Nanobody design against a Comamonadaceae glutathione peroxidase

The starting design is a 120-residue nanobody (VHH) modelled against a glutathione peroxidase from Comamonadaceae, of which the target sequence may be a single domain. All structures and effects on binding described here come from computation, and none has been measured.

Target: MTNTTERPALPDHLSIDPRSPHHVAAVFEHDIGIRFNDKERMDVEEYCVSEGWIKVPAGKTVDRKGKPLLIKLKGKVEAFYR

Starting design: QVQLQESGGGLVQAGGSLRLSCAASGSLSNILEMGWYRQAPGKQRELVAAIDRYGDLLYANSVKGRFTISRDNAANTVYLQMNSLKPEDTAVYYCNVLKKLEGLTLKNYWGQGTQVTVSS

A model of the two together, with the target as the first chain:
């Protein structure tokens, strides 16, 4: 463990969507990983630690406007800087 | 990685128009947003206009009603139509792409910029 940098604390709720009220630009200056039920997932687009969920694409399915369909998965969530 | 090529800048009289283009190439999966920023001498770079992966548009208040962003998805090209130009629009205009990588990692890509100069 060598990480003693002054990176901002990861928020309880975070979204990659720049238009979301849960988008925190400062944390995205760093590489962020997510573990869900103790296994890392690479496809996360939003999480909430206290409520215990992540949002991920539901496969390659999109609507007619090309928006990916997201599914909420409930479970243990841990966010970390790489 | 993403490469961005801007074109269309130049010198124009106040009240005139310019159309900027930005062609994207390289690894173009998982683009969240494309847009235009500008930076005038001695000022911070500021957002001008953006279009997200859903087609939703965002404009700086200073350009609303005068500038229009559009995108050609087949050509991976974003455009900025600039009408009713004012001297305060003088700046270097940068194309920007925001891309999602693995996990919650995001990456911004920037073009080299194109100068827009509006004379009074």
């Amino acid at each position: 463990m060598t990480n003693t940098t002054e990176r901002p604390a990861l928020p309880d709720h975070l979204s990659i969507d720049p238009r979301s009220p849960h988008h925190v630009a400062a944390v995205f200056e760093h590489d962020i990983g997510i573990r869900f039920n103790d296994k890392e997932r690479m496809d996360v687009e939003e999480y909430c630690v206290s409520e215990g969920w992540i949002k991920v694409p539901a496969g390659k399915t999109v609507d007619r406007k090309g928006k990916p369909l997201l599914i909420k998965l409930k479970g243990k969530v841990e966010a970390f800087y790489r | 990685q993403v490469q961005l090529q801007e074109s269309g800048g130049g010198l124009v009289q106040a009240g005139g128009s310019l159309r900027l283009s930005c062609a994207a190439s390289g690894s173009l999966s998982n683009i969240l947003e494309m847009g235009w920023y500008r930076q005038a001498p001695g000022k911070q770079r500021e957002l001008v206009a953006a279009i997200d992966r859903y087609g939703d548009l965002l404009y700086a208040n200073s350009v609303k009603g005068r500038f229009t962003i559009s995108r050609d998805n087949a050509a991976n090209t974003v455009y900025l139509q600039m009408n009713s130009l004012k001297p305060e629009d003088t700046a270097v205009y940068y194309c920007n792409v925001l891309k999602k990588l693995e996990g919650l990692t995001l990456k911004n890509y920037w073009g080299q910029g194109t100068q827009v100069t509006v004379s009074s």

Residues are numbered sequentially along each chain, without an antibody numbering scheme. The binder's CDR3 lies along the target's strands and loops, with Leu104 among hydrophobic side chains and backbone hydrogen bonds to the target's Ile32 and Met42. The binder's Glu33 (CDR1) and Asp52 (CDR2) form salt bridges with Arg19 in a target loop, and its Arg53 pairs with Glu45 on a target strand. Each round makes replacements in the parent, meaning the best design so far.

1. Tyr54→Glu in CDR2 comes with Gly103→Trp in CDR3. Tyr54 rests on the target's Lys67 and Pro68, and Gly103 makes a backbone hydrogen bond with its Met42. Carrying both, the binder is predicted to attach less firmly, so the parent stays. Glu54 pairs with Lys67, and Trp103 spreads over the target's Glu40, Arg41, Met42 and Arg82. However, the binder's Lys100 and Thr105 lose hydrogen bonds to the target backbone, which suggests that the bulky ring disturbs how CDR3 sits.

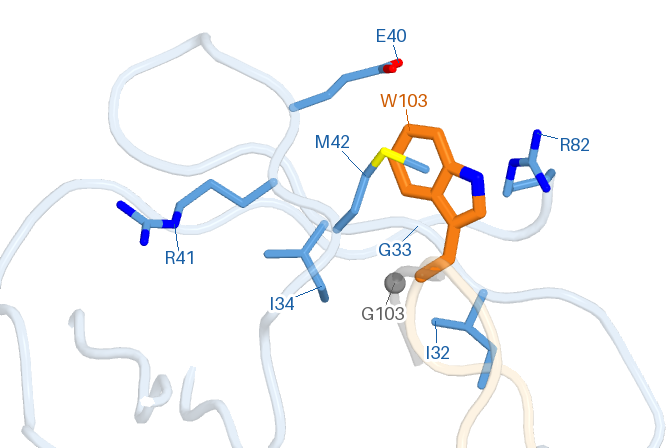
Gly103→Trp near the target's Arg41, Met42 and Arg82, with the old side chain gray, the new one orange and target residues blue. Only one of the repeated predictions is pictured each time, with dashes for its possible hydrogen bonds; the discussion ignores those that don't recur across predictions.

2. Asp52→Gln is paired with Lys100→Ile in CDR3. Asp52 bridges to the target's Arg19, while Lys100 lies against Ile16 and Glu45 and hydrogen-bonds to the backbone of Met42 and Val44. Predicted binding is impaired, and neither replacement is kept. Both new residues only graze the target, and the binder shifts position. Glutamine lacks the charge and isoleucine the hydrogen-bonding amine, so either could be responsible.

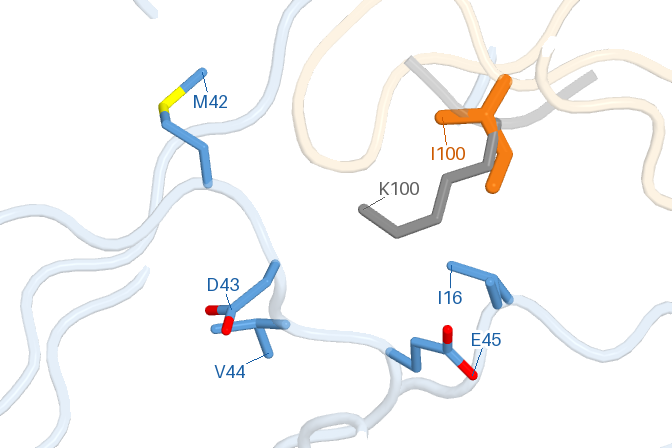
Lys100→Ile with the target's Ile16, Met42, Val44 and Glu45.

3. Asp52→Gln, at the Arg19 salt bridge, now comes with Glu102→Phe, a CDR3 position touching the target's Met42. Relative to the parent, the pair is likely detrimental to binding and is dropped. Phe102 reaches no partner beyond Met42. The salt bridge from position 52 disappears, as does the binder's Asp56 backbone hydrogen bond to Arg19, so a looser hold on that arginine is a plausible cause.

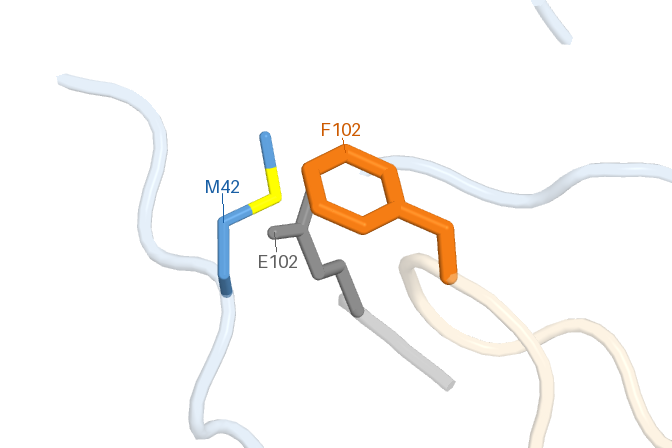
Glu102→Phe beside the target's Met42.

4. Tyr54→Ala removes the ring that lies on the target's Lys67 and Pro68. The binder is expected to attach with about equal firmness, and the parent keeps its tyrosine. Ala54 touches the target's Lys65 and Lys67, while the binder's Arg53 meets Pro68 and its Asp56 pairs with Lys65. Either the ring contributes little or its neighbours compensate.

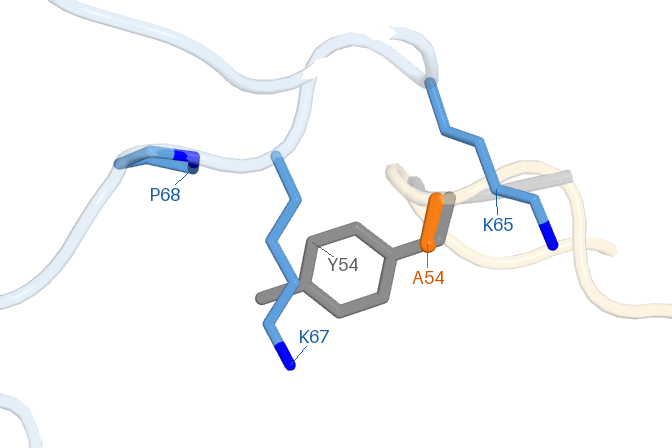
Tyr54→Ala with the target's Lys65, Lys67 and Pro68.

5. Leu57→Pro in CDR2 accompanies Lys107→Arg in CDR3. Leu57 only brushes the target's Arg19, and Lys107 has no lasting contact. Computed binding is improved, and this design becomes the parent. Pro57 remains marginal, but Arg107 forms a salt bridge with Asp31 in a target loop, perhaps because its broad guanidinium group engages the carboxylate more readily than lysine does. That bridge is the more visible explanation, although proline may also help by stiffening CDR2.

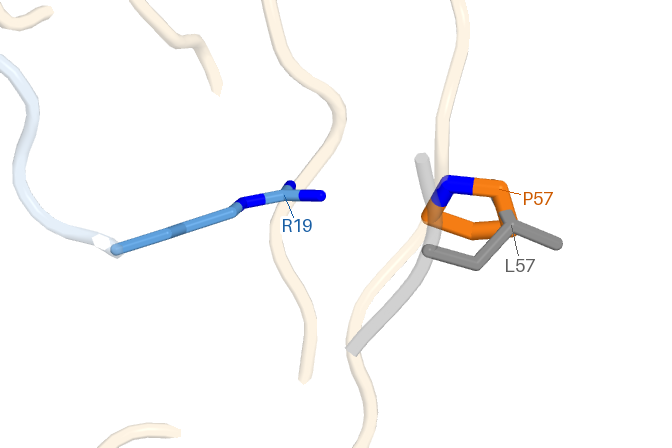
Leu57→Pro near the target's Arg19.

6. Leu98→Ile and Arg107→Ser alter CDR3 residues that contact the target's Pro18 and Asp31, respectively. Together they are likely highly detrimental to binding, and the parent stands. Neither new residue keeps a steady contact. Serine is short and uncharged, and isoleucine, branching nearer the backbone, apparently misses Pro18. Their shares of the loss cannot be separated.

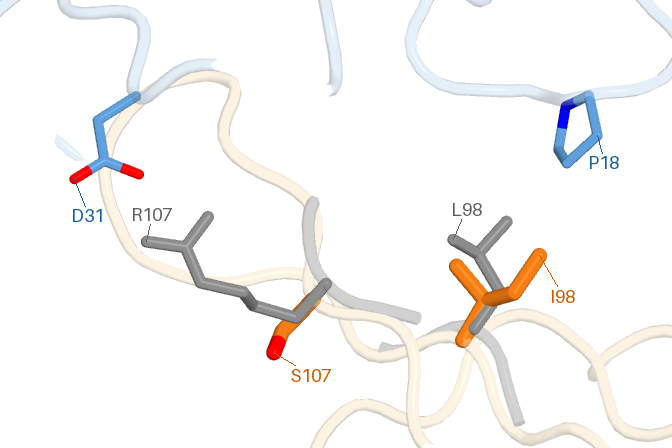
Leu98→Ile and Arg107→Ser with the target's Pro18 and Asp31.

7. Asp52→Thr and Arg53→Lys change the CDR2 partners of the target's Arg19 and Glu45. With these, the binder is predicted to attach far less firmly, and both are discarded. Thr52 hardly reaches Arg19, and Lys53 finds no stable partner despite keeping the positive charge. Losing both salt bridges probably accounts for the drop.

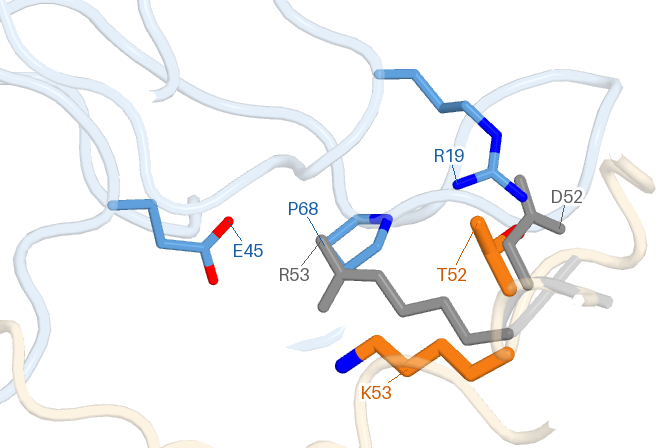
Asp52→Thr and Arg53→Lys with the target's Arg19, Glu45 and Pro68.

8. Asp52→Glu lengthens the acid facing the target's Arg19. Modelled binding is impaired, so aspartate stays. Glu52 keeps the salt bridge but also comes close to the target's Asp17. Repulsion between these like charges may be the cost of the extra methylene.

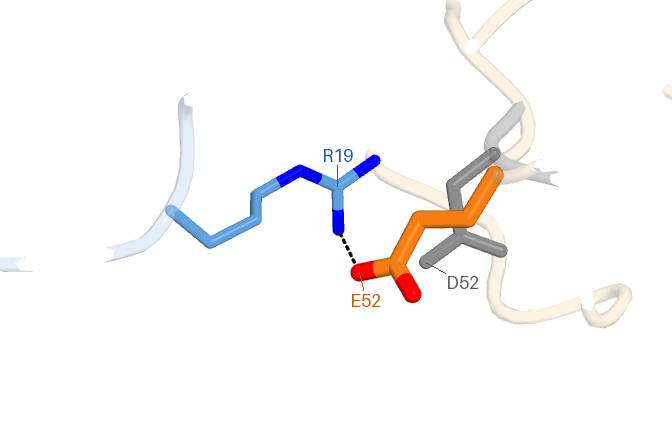
Asp52→Glu beside the target's Arg19.

9. Ala50→Asp and Asp52→Asn both lie in CDR2, where Ala50 scarcely contacts the target's Arg19 and Asp52 bridges to it. The combination is likely beneficial for binding and is carried forward. Asp50 takes over the salt bridge, while Asn52 still lies against Arg19. The binder's Glu33 gains contact with the target's Pro18, though it also nears the like-charged Asp17. Position 52 can apparently give up its charge when a neighbour supplies one.

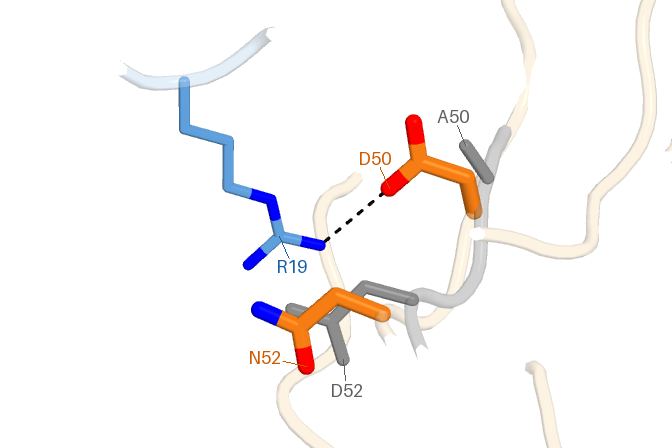
Ala50→Asp and Asp52→Asn around the target's Arg19.

10. Tyr54→Asp puts an acid where the ring meets the target's Lys67 and Pro68. The binder is expected to attach about as firmly as the parent, which is retained. Asp54 forms a salt bridge with Lys67 and loses Pro68. As with alanine, the net effect is negligible, suggesting that this position is peripheral.

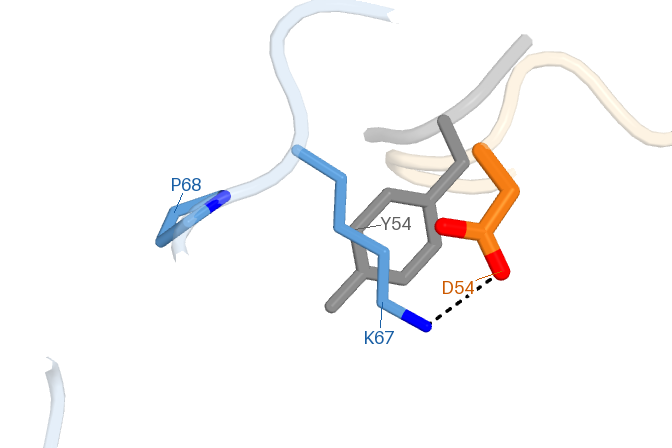
Tyr54→Asp with the target's Lys67 and Pro68.

11. Asp50→Tyr is combined with Gly103→Asn. Asp50 pairs with the target's Arg19, and Gly103 bonds to the Met42 backbone. Predicted binding is severely impaired, leaving the parent in place. Asn103 adds hydrogen bonds to the backbone of the target's Arg41 and Val44, and Tyr50 settles on Pro18. But position 50 loses its salt bridge, and the binder's Asn52, Arg53 and Leu98 lose Arg19, Glu45 and Pro18, respectively. These losses probably outweigh the gains.

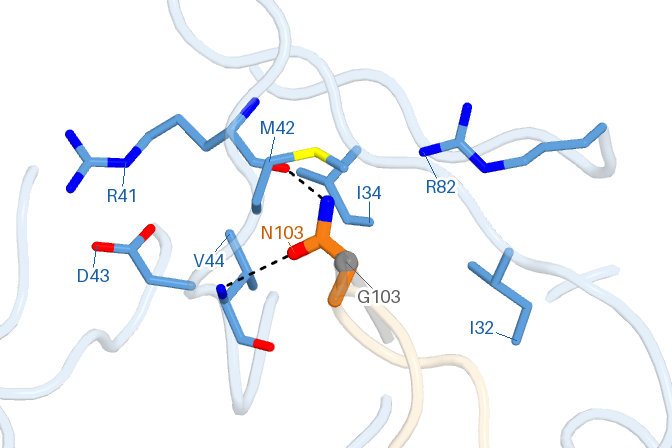
Gly103→Asn among the target's Ile34, Arg41, Met42 and Val44.

12. Ile51→Pro changes a CDR2 residue that makes only glancing contact with the target's Arg19. It is likely very detrimental to binding and is not kept. The backbones of Pro51 and Asn52 now hydrogen-bond to the target's Lys67, while the binder's Leu32 and Glu33 in CDR1 lose Ile16 and Pro18. Proline restricts the backbone and lacks an amide hydrogen, so it may reshape CDR2 and displace CDR1.

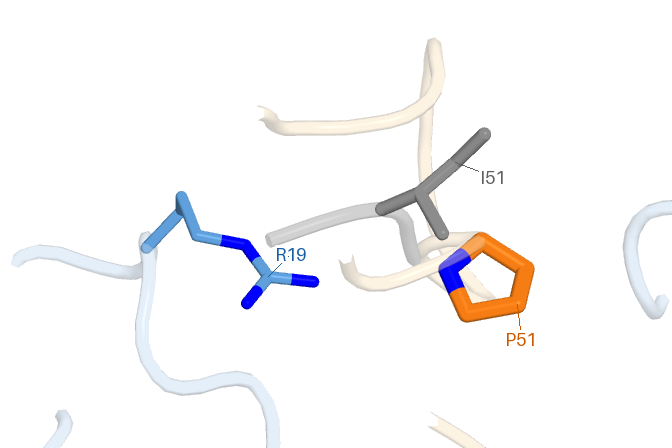
Ile51→Pro near the target's Arg19.

13. Tyr54→Leu, beside the target's Lys67 and Pro68, comes with Leu104→Thr. Leu104 nestles among the target's Leu14, Ile16, Phe28, Ile32, Ile34, Val44 and Tyr47. Carrying both, the binder is predicted to attach much less firmly, and the parent stays. Leu54 keeps the old contacts and adds Gly66. Thr104 hydrogen-bonds to the Val44 backbone but no longer packs against Leu14, Ile16, Val44 or Tyr47. Since position 54 tolerates other changes, a small polar residue underfilling this hydrophobic pocket is the likelier cause.

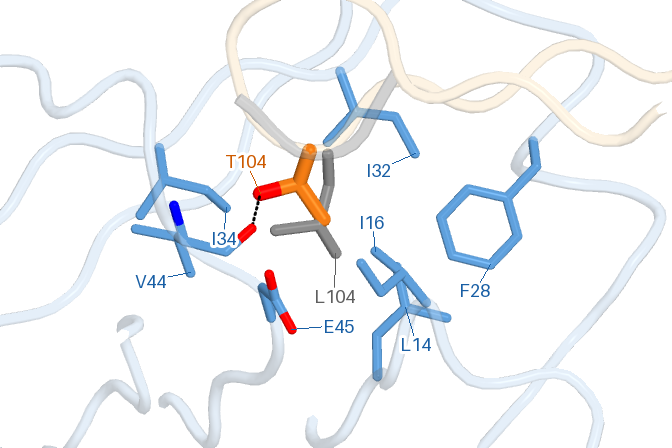
Leu104→Thr with the target's Leu14, Ile16, Phe28, Ile32, Ile34 and Val44.

14. Leu104→Met changes only the residue in that pocket. Computed binding is improved, and the design becomes the parent. Met104 keeps the backbone hydrogen bond with the target's Ile32 and most of the hydrophobic contacts, giving up Phe28 and gaining Ser15. Its longer, flexible side chain probably fits the space between the strands better.

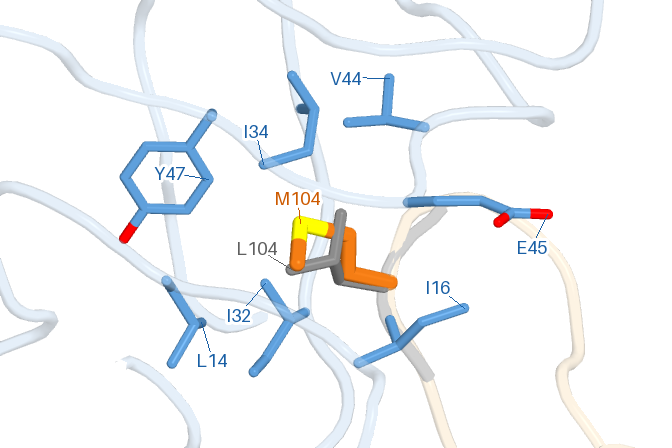
Leu104→Met among the target's Leu14, Ile16, Ile32, Ile34, Val44 and Tyr47.

15. Thr105→Asn and Arg107→Asn both lie in CDR3. Thr105 touches the target's Asp31 and bonds to the Ile32 backbone, while Arg107 bridges to Asp31. The pair is likely detrimental to binding and is set aside. Asn105 keeps threonine's contacts and adds a hydrogen bond to Asp31, but Asn107 has no steady partner. A neutral hydrogen bond seems a poor substitute for the salt bridge.

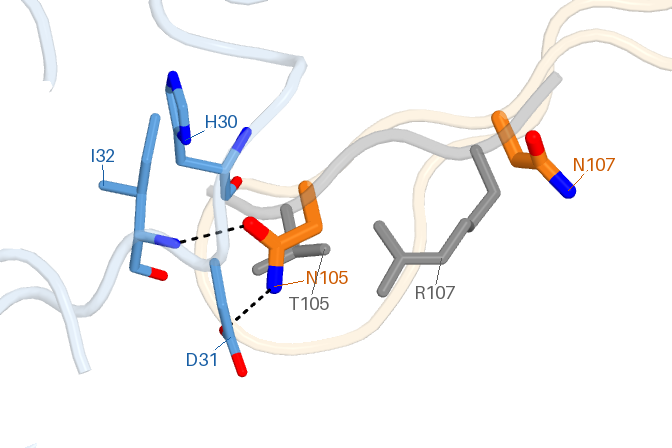
Thr105→Asn and Arg107→Asn with the target's His30, Asp31 and Ile32.

16. Arg53→Ser comes with Leu106→Phe in CDR3. Arg53 pairs with the target's Glu45, and Leu106 lies against Ile16 and the helical Phe28. The binder is predicted to attach far less firmly, and the parent is retained. The variant cannot be placed reliably on the target, so its contacts offer no explanation. A lost salt bridge and crowding by the ring are both possible.

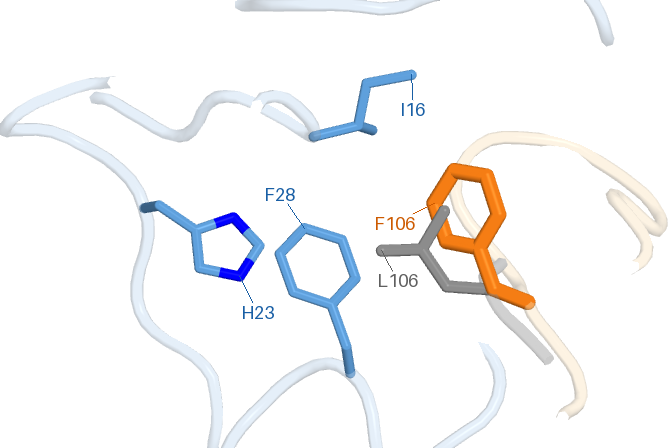
Leu106→Phe with the target's Ile16, His23 and Phe28.

The best design is that of round 14, carrying Ala50→Asp, Asp52→Asn, Leu57→Pro, Leu104→Met and Lys107→Arg. It is predicted to bind far better than the starting design, with a confidently modelled interface.

Final design: QVQLQESGGGLVQAGGSLRLSCAASGSLSNILEMGWYRQAPGKQRELVADINRYGDPLYANSVKGRFTISRDNAANTVYLQMNSLKPEDTAVYYCNVLKKLEGMTLRNYWGQGTQVTVSS

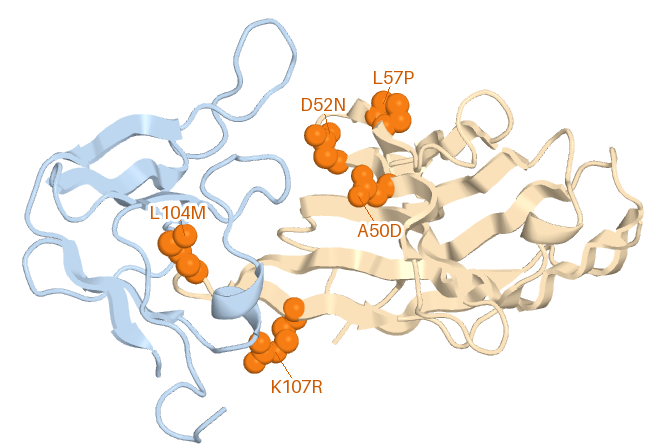
The final complex, with the target pale blue, the binder pale orange and side chains that differ from the start as orange spheres.

The predictions favor a long hydrophobic side chain at binder position 104, methionine ahead of leucine, in the pocket lined by the target's Leu14, Ile16, Ile32, Ile34, Val44 and Tyr47. Around it they favor matched charges: Glu33 and Asp50, with a neutral Asn52, at the target's Arg19, and arginines at 53 and 107 for its Glu45 and Asp31. Leu98, Lys100, Gly103 and Leu106 appear worth keeping, although each is changed only alongside another replacement. Position 54 is tolerant. The computed results argue against proline at 51, glutamate at 52 near the target's Asp17, a small polar residue at 104, and giving up an established salt bridge without supplying another.